The binding site on this DUF2442 domain-containing protein from Tannerella posed a problem of mixed chemistry. Acidic and basic side chains lay close together among small nonpolar patches, so a binder residue that paired with one charge could easily find itself beside the opposite kind.

Target sequence: MEKIKEVWFADGRIFVRTDQGRVHSRPLEAFPRLKRATEEQRKAYTIEMRGQALRWKEMDEDIHISSFYEVAEPEPNNEVAMLFMRFPGLKVQDVAQHMGVDESLLEKYLYGIRKPSPKRMEQLRSALRVPEKAM

Starting minibinder, 75 residues: MSIEEILKEIDEAIEEGPKDLNEKIKELVKQLKKEGIPLEEVEKLIEKRRKRSKDFDTRDLYAKALRIVEEEYKK

Backbone model:
């Protein structure tokens, strides 16, 4: 398996160069914590699993080299994004805190990087409707 | 807890996305080690889950679990 040798950020993407001379990239929307991070925070990674993974300990982000082998681009016109558009004053962070889930998970749904299960989707609908006083 | 129950809780943590996922997985891995499950068996079972995952995000999270397994079993 390829080993990661170099990492850089450009054009809204994360890039890696491997020991086989290959260059891979992914959109930062796939890694919302890195998208929000400062340049200094993005540089503060370690190479783990014998060169197969990256870890940003301070933001608890892990990326495995095999994640670069598939094309997954953002899909911003998705059901979760449309649901949040109905509540324009609502912050993703506040919804995540109310539900007890990580903010980056909701951001992945909003970017269309991860698709919620039917159960998770119902949980989101309930959080946005039932507890109006808590929102 | 059985190995199957612990692995199911790892699967659920990855699906549900709690705030402190690294610490949640670490505690479950400590339970696997306490039960005497060999490192090679745990790695095989988690790697199987990683390879079967349909999206890269879930695969990254099982890779996180594999990293944690390797770290905890070294202690």
């Amino acid at each position: 398996m390829e080993k990661i040798k170099e990492v850089w950020f450009a054009d809204g993407r994360i890039f890696v160069r491997t020991d086989q001379g290959r260059v891979h990239s992914r959109p930062l929307e796939a890694f919302p914590r890195l998208k929000r991070a400062t340049e200094e925070q993005r540089k503060a990674y370690t190479i783990e699993m014998r060169g197969q993974a990256l870890r940003w300990k301070e933001m608890d982000e892990d990326i495995h080299i095999s994640s670069f082998y598939e094309v997954a681009e953002p899909e911003p016109n998705n059901e979760v994004a449309m649901l949040f558009m109905r509540f324009p004053g609502l912050k993703v962070q506040d919804v995540a805190q109310h539900m007890g889930v990580d903010e980056s998970l909701l951001e992945k749904y909003l970017y269309g990087i991860r698709k919620p299960s039917p159960k998770r989707m119902e949980q989101l609908r309930s959080a946005l409707r039932v507890p109006e006083k808590a929102m | 807890m059985s190995i199957e129950e612990i692995l199911k809780e790892i699967d659920e943590a990855i699906e549900e996305g709690p705030k402190d996922l690294n610490e949640k997985i670490k505690e479950l891995v400590k339970q696997l080690k306490k039960e005497g499950i060999p490192l090679e068996e745990v790695e095989k079972l988690i790697e199987k889950r990683r390879k079967r995952s349909k999206d890269f995000d879930t695969r990254d999270l099982y890779a996180k679990a594999l990293r944690i397994v390797e770290e905890e079993y070294k202690k």

Each step made one mutation in the running best, which at first was the starting design. All structures and outcomes were computed, and none was measured in an experiment.

The first step changed Arg67 to Glu in the binder's fourth helix, and the variant looked, in the prediction, like a far worse binder than the running best. The arginine had rested against target Glu48, Met49 and Arg55 and formed a salt bridge with target Asp62. The variant could not be placed reliably on the target, so its contacts were unknown. Repulsion from the two acidic residues probably outweighed any benefit of removing a positive charge near target Arg55.

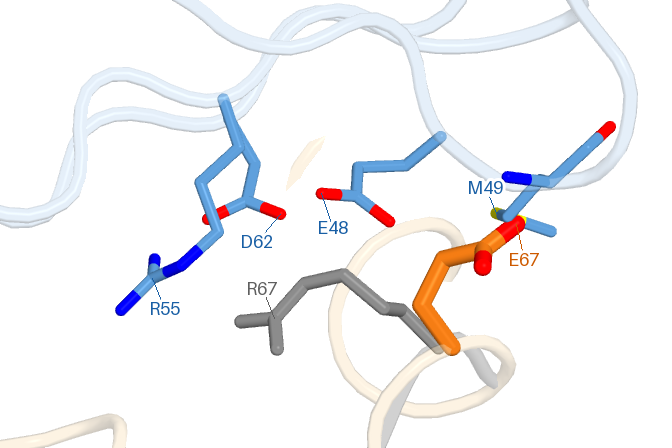
Arg67 to Glu, with the variant laid onto the earlier pose, showing the old side chain in gray, the new one in orange, and target Glu48, Met49, Arg55 and Asp62 in blue. Only one of the repeated predictions is pictured each time, with dashes for its possible hydrogen bonds; the text goes by what most predictions agree on, which may be fewer bonds.

Changing binder Asp60 to Ser, in the same helix, was expected to make binding much less tight. The aspartate had hydrogen-bonded to target Ser67 and the backbone of target His64 while leaning on target Ile63. Serine kept both hydrogen bonds but gave up the packing and the charge, and the binder's first helix lost two backbone hydrogen bonds to target Arg114. Hydrogen bonding alone seemed insufficient at this position.

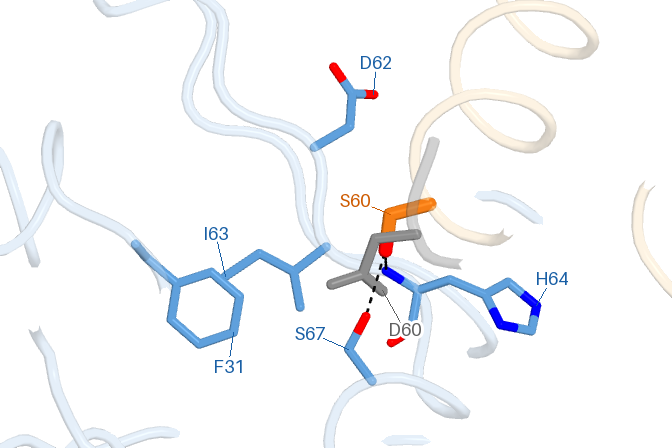
Binder Asp60 to Ser, with target Phe31, Asp62, Ile63, His64 and Ser67.

For Leu61 to Ile, one residue further along the binder, predicted binding was weaker than that of the running best. Both side chains only grazed target Arg114, so their own contacts did not explain the result. Elsewhere, binder Lys64 lost its salt bridge with target Asp62, which hinted at an indirect effect of putting a beta-branched residue in the helix.

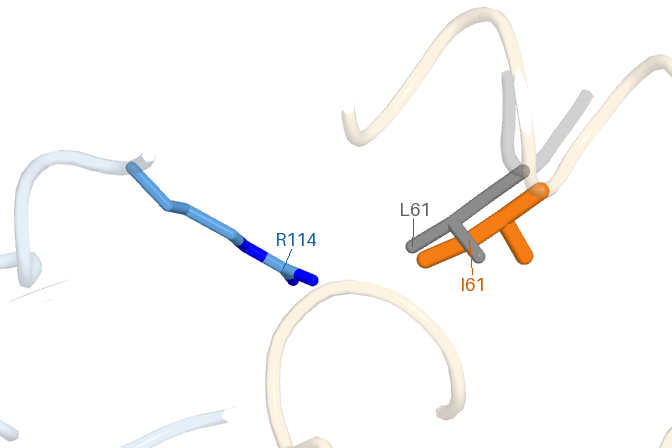
Leu61 to Ile, with target Arg114.

The Ile14 to Leu variant, altered in the binder's first helix, looked like a worse binder in the model. The backbone of Ile14 had hydrogen-bonded to target Arg114, whereas leucine made no lasting contact. Binder Arg67 also came away from target Glu48 and Met49. The two isomers differ only in branching, so side-chain shape may have influenced how the backbone met the target.

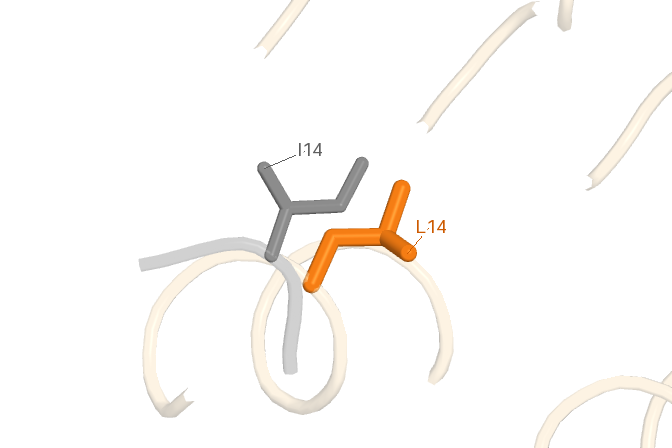
Ile14 to Leu, with no target residue near enough to be drawn.

With binder Asp60 changed to Phe, the design was predicted to hold the target far less tightly than the running best. The ring settled against target Phe31 and Ile63, but the hydrogen bonds to target His64 and Ser67 disappeared. Serine had kept the bonds without the packing, and phenylalanine did the reverse. Together they suggested that the position needed both, or needed the negative charge that neither supplied.

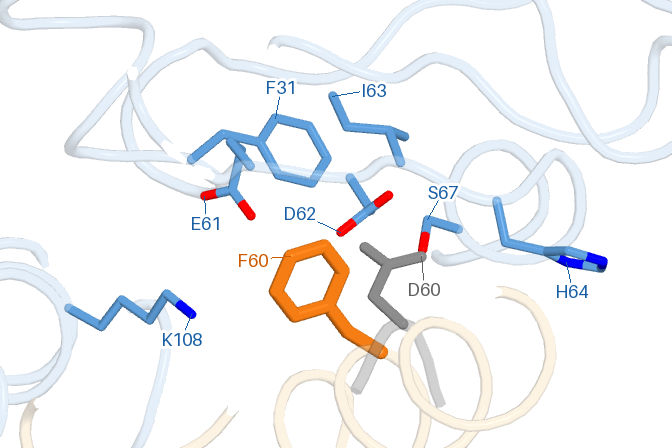
Binder Asp60 to Phe, among target residues including Phe31, Ile63, His64 and Ser67.

Next came Asp57 to Gly in the binder's fourth helix, and computed binding was far weaker. The aspartate had formed salt bridges with target Lys108 and Arg114. Glycine lost both and made only a backbone hydrogen bond with target Ile113. Leaving two basic residues without their shared acidic partner was the likely cost, and glycine's flexibility may also have loosened the helix.

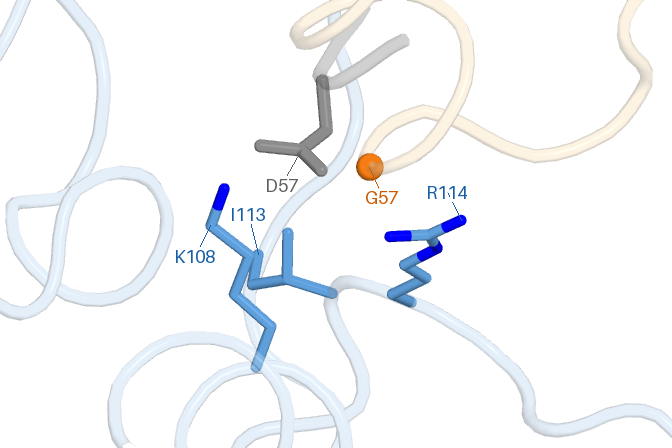
Asp57 to Gly, with target Lys108, Ile113 and Arg114.

The Gly17 to Asn variant, changed in the loop after the binder's first helix, looked like a better binder in the prediction. Glycine had made a backbone hydrogen bond with target Asp102, while asparagine instead laid its side chain against target Leu105. Binder Lys19 now touched target Asp102 and binder Asp57 touched target Ile113, although binder Phe56 left target Arg26. The added packing plausibly outweighed the losses. This mutation was carried forward in the new running best.

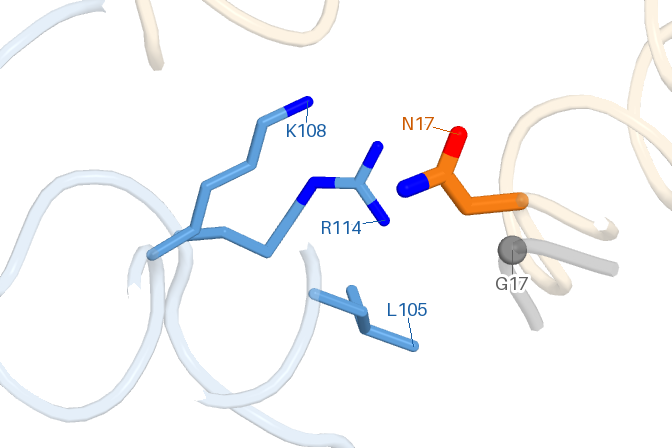
Gly17 to Asn, with target Leu105, Lys108 and Arg114.

The Leu66 to Ile variant was expected to bind about as well as this running best. Either side chain reached from the binder's fourth helix to target Met49, suggesting that this nonpolar contact tolerated both shapes. Other contacts were traded without a clear net effect, and leucine was retained.

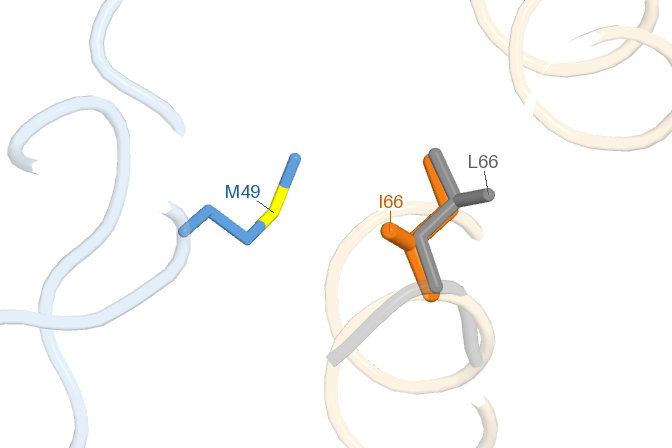
Leu66 to Ile, with target Met49.

For Phe56 to Pro, early in the binder's fourth helix, modelled binding was weaker than that of the running best. The aromatic ring had spanned target Ala30, Phe31, Glu70 and Ile113. Proline touched only target Glu70 and Arg114, and the binder shifted, losing the backbone hydrogen bonds from its first helix to target Arg114. The small ring apparently could not cover the same largely nonpolar patch.

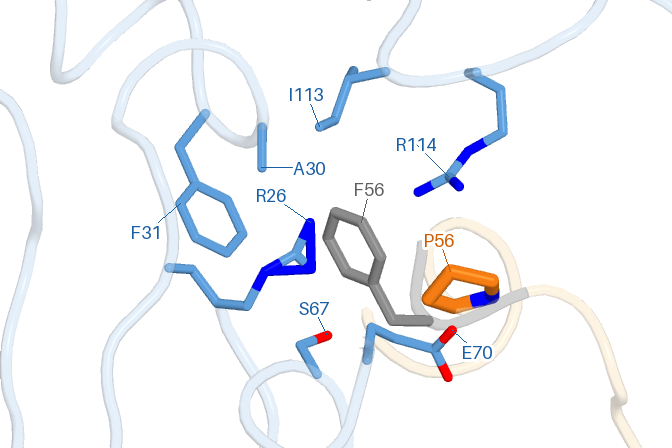
Phe56 to Pro, with target residues including Ala30, Phe31, Glu70, Ile113 and Arg114.

Changing binder Glu70 to Lys, toward the other end of that helix, gave what looked computationally like a worse binder. The glutamate had formed a salt bridge with target Arg50, whereas lysine merely brushed target Met49. The simplest reading was that reversing the charge removed a useful ion pair and offered little in return.

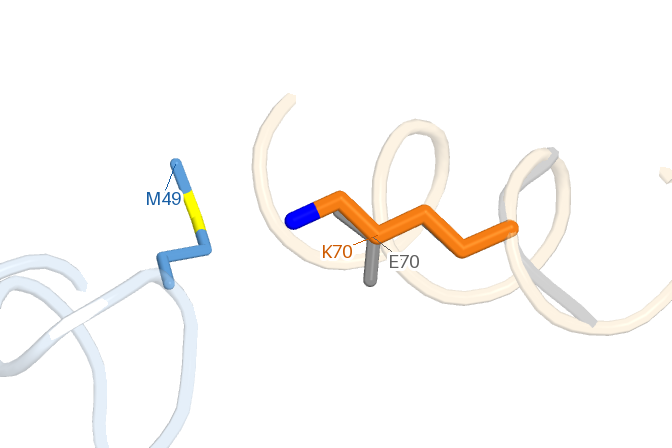
Binder Glu70 to Lys, with the old binder laid onto the new pose and target Met49 drawn.

The Ile14 to Gln variant was predicted to bind more tightly than the running best. Glutamine preserved the backbone hydrogen bond to target Arg114 and also lay against that residue. Binder Asn17 gained a hydrogen bond to target Ser104, and the backbone of binder Leu21 gained one to target Asp60, while binder Glu15 lost its backbone bond to target Arg114. Leucine at position 14 had let go of this arginine and glutamine engaged it further, which may explain their opposite outcomes. Gln14 joined Asn17 in the running best.

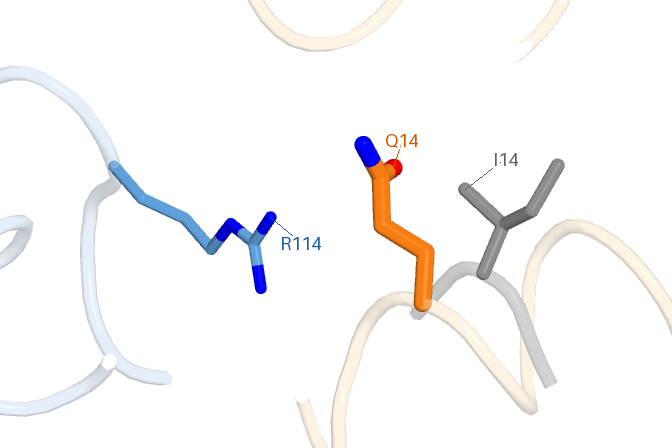
Ile14 to Gln, with target Arg114.

When binder Asp57 was changed to Ser, computed binding was far weaker than that of the running best. Serine touched target Arg114 but lost the salt bridges to it and to target Lys108, along with the packing against target Lys108 and Ile113. New salt bridges from binder Glu15 to target Arg114 and Arg120 did not compensate. As with glycine, the result pointed to a need for negative charge at this particular spot.

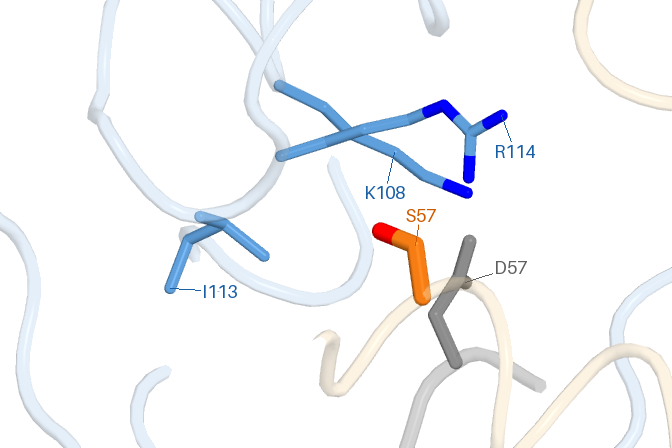
Asp57 to Ser, with target Lys108, Ile113 and Arg114.

The Arg59 to Gly variant, changed in the binder's fourth helix, looked like a much worse binder in the model. Arginine had hydrogen-bonded to target Ser66 and paired with target Glu70, while glycine hardly reached target His64 and Ser66. The cost could have come from the vacated surface, from a less stable helix, or from both.

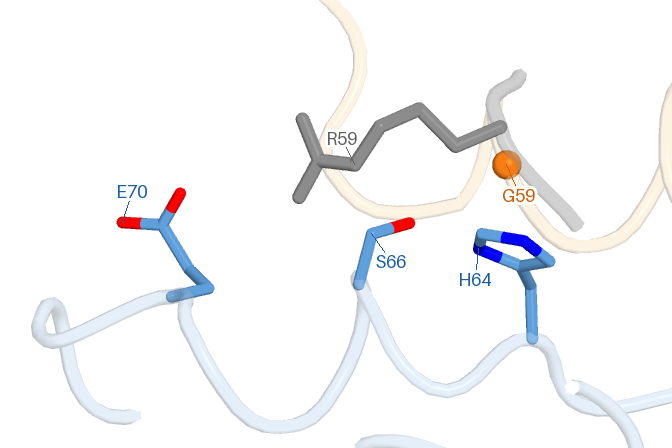
Arg59 to Gly, with target His64, Ser66 and Glu70.

Changing Glu15 to Tyr in the binder's first helix was expected to loosen binding greatly. Glutamate had made only glancing contact with target Leu105, Tyr109, Arg114 and Arg120, and tyrosine skimmed Arg114 alone. Such light contacts did not explain so large an effect. A negative charge near two arginines may have mattered, as may changes elsewhere, since binder Arg59 lost its links to target Ser66 and Glu70.

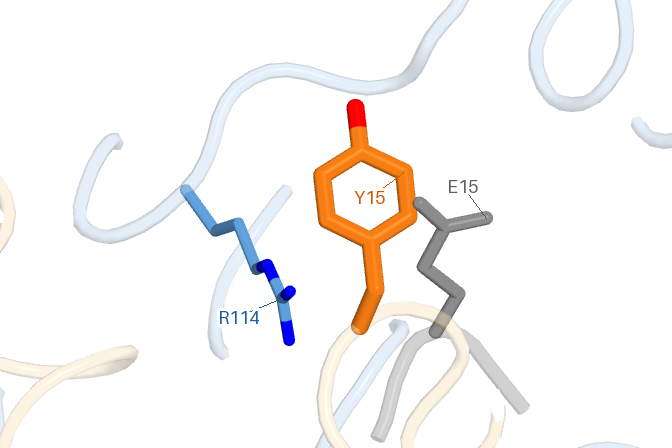
Glu15 to Tyr, with target Arg114.

For binder Arg59 to Ile, predicted binding was on par with that of the running best. Isoleucine exchanged the arginine's hydrogen bond and salt bridge for packing against target His64, Ser66, Ser67 and Glu70. Read alongside the glycine result, this suggested that the position needed a substantial side chain but not necessarily a charge. With no clear gain, arginine stayed.

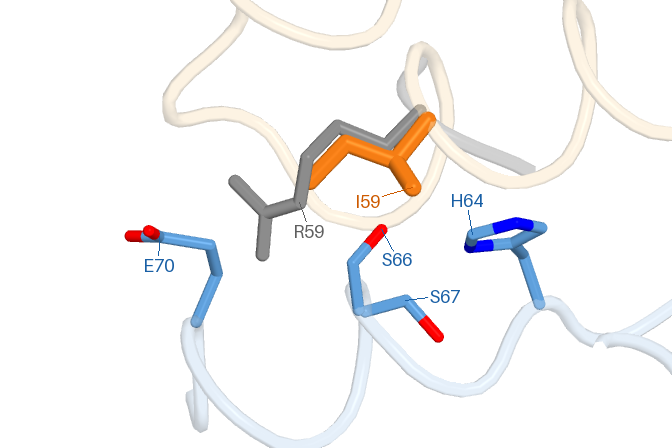
Arg59 to Ile, with target His64, Ser66, Ser67 and Glu70.

The Glu16 to Leu variant, altered at the end of the binder's first helix, looked like a worse binder in the prediction. Glutamate had lightly touched target Leu105 and Arg120, and leucine found no stable partner. Next door, binder Asn17 lost its contacts with target Ser104 and Leu105, so the mutation may have acted by disturbing the loop. It was not kept.

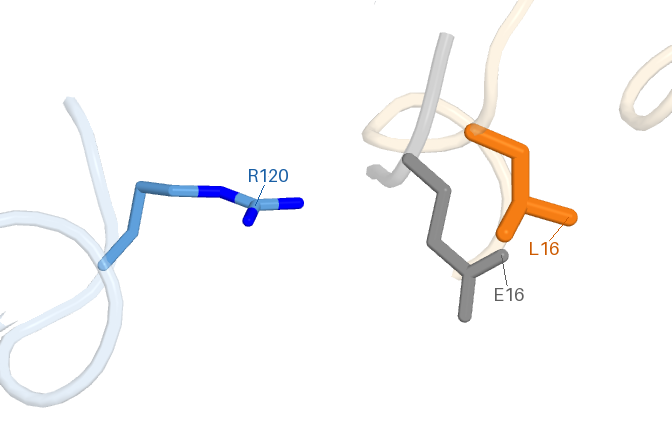
Glu16 to Leu, with target Arg120.

The best design overall carried Ile14 to Gln and Gly17 to Asn. It was predicted to bind better than the starting design, and its interface was modelled with confidence.

Final sequence: MSIEEILKEIDEAQEENPKDLNEKIKELVKQLKKEGIPLEEVEKLIEKRRKRSKDFDTRDLYAKALRIVEEEYKK

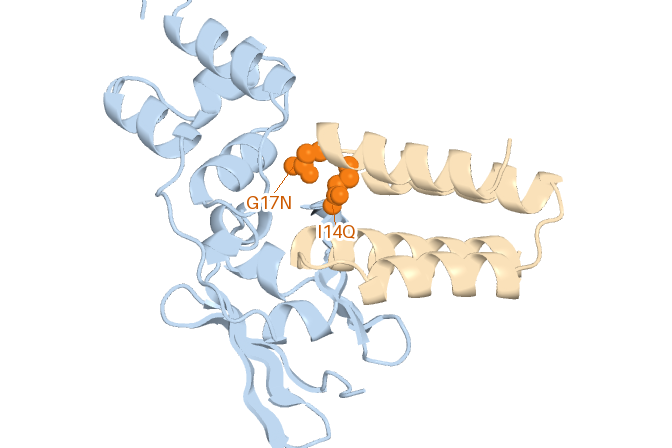
The final complex, with the target in pale blue, the binder in pale orange, and the side chains that differ from the start as orange spheres.

The predictions favored a binder whose fourth helix matched the target's mixed surface residue by residue. That meant a large nonpolar ring at position 56, an aspartate at 57 to pair with target Lys108 and Arg114, and another at 60 to combine packing with hydrogen bonds. It also meant an arginine at 67 facing target Asp62 and a glutamate at 70 facing target Arg50. There was more freedom at position 59, which accepted arginine or isoleucine, and at 66, which accepted leucine or isoleucine.

The predicted gains lay in the first helix and its loop, where neutral amide side chains at 14 and 17 added contact with target Arg114, Ser104 and Leu105. The predictions disfavored reversing paired charges, replacing either of the two aspartates with a neutral residue, and putting glycine or proline at the contact positions tested in the fourth helix. They also favored keeping binder Glu15, Glu16 and Leu61, where the replacements tried were costly even though the original residues scarcely met the target.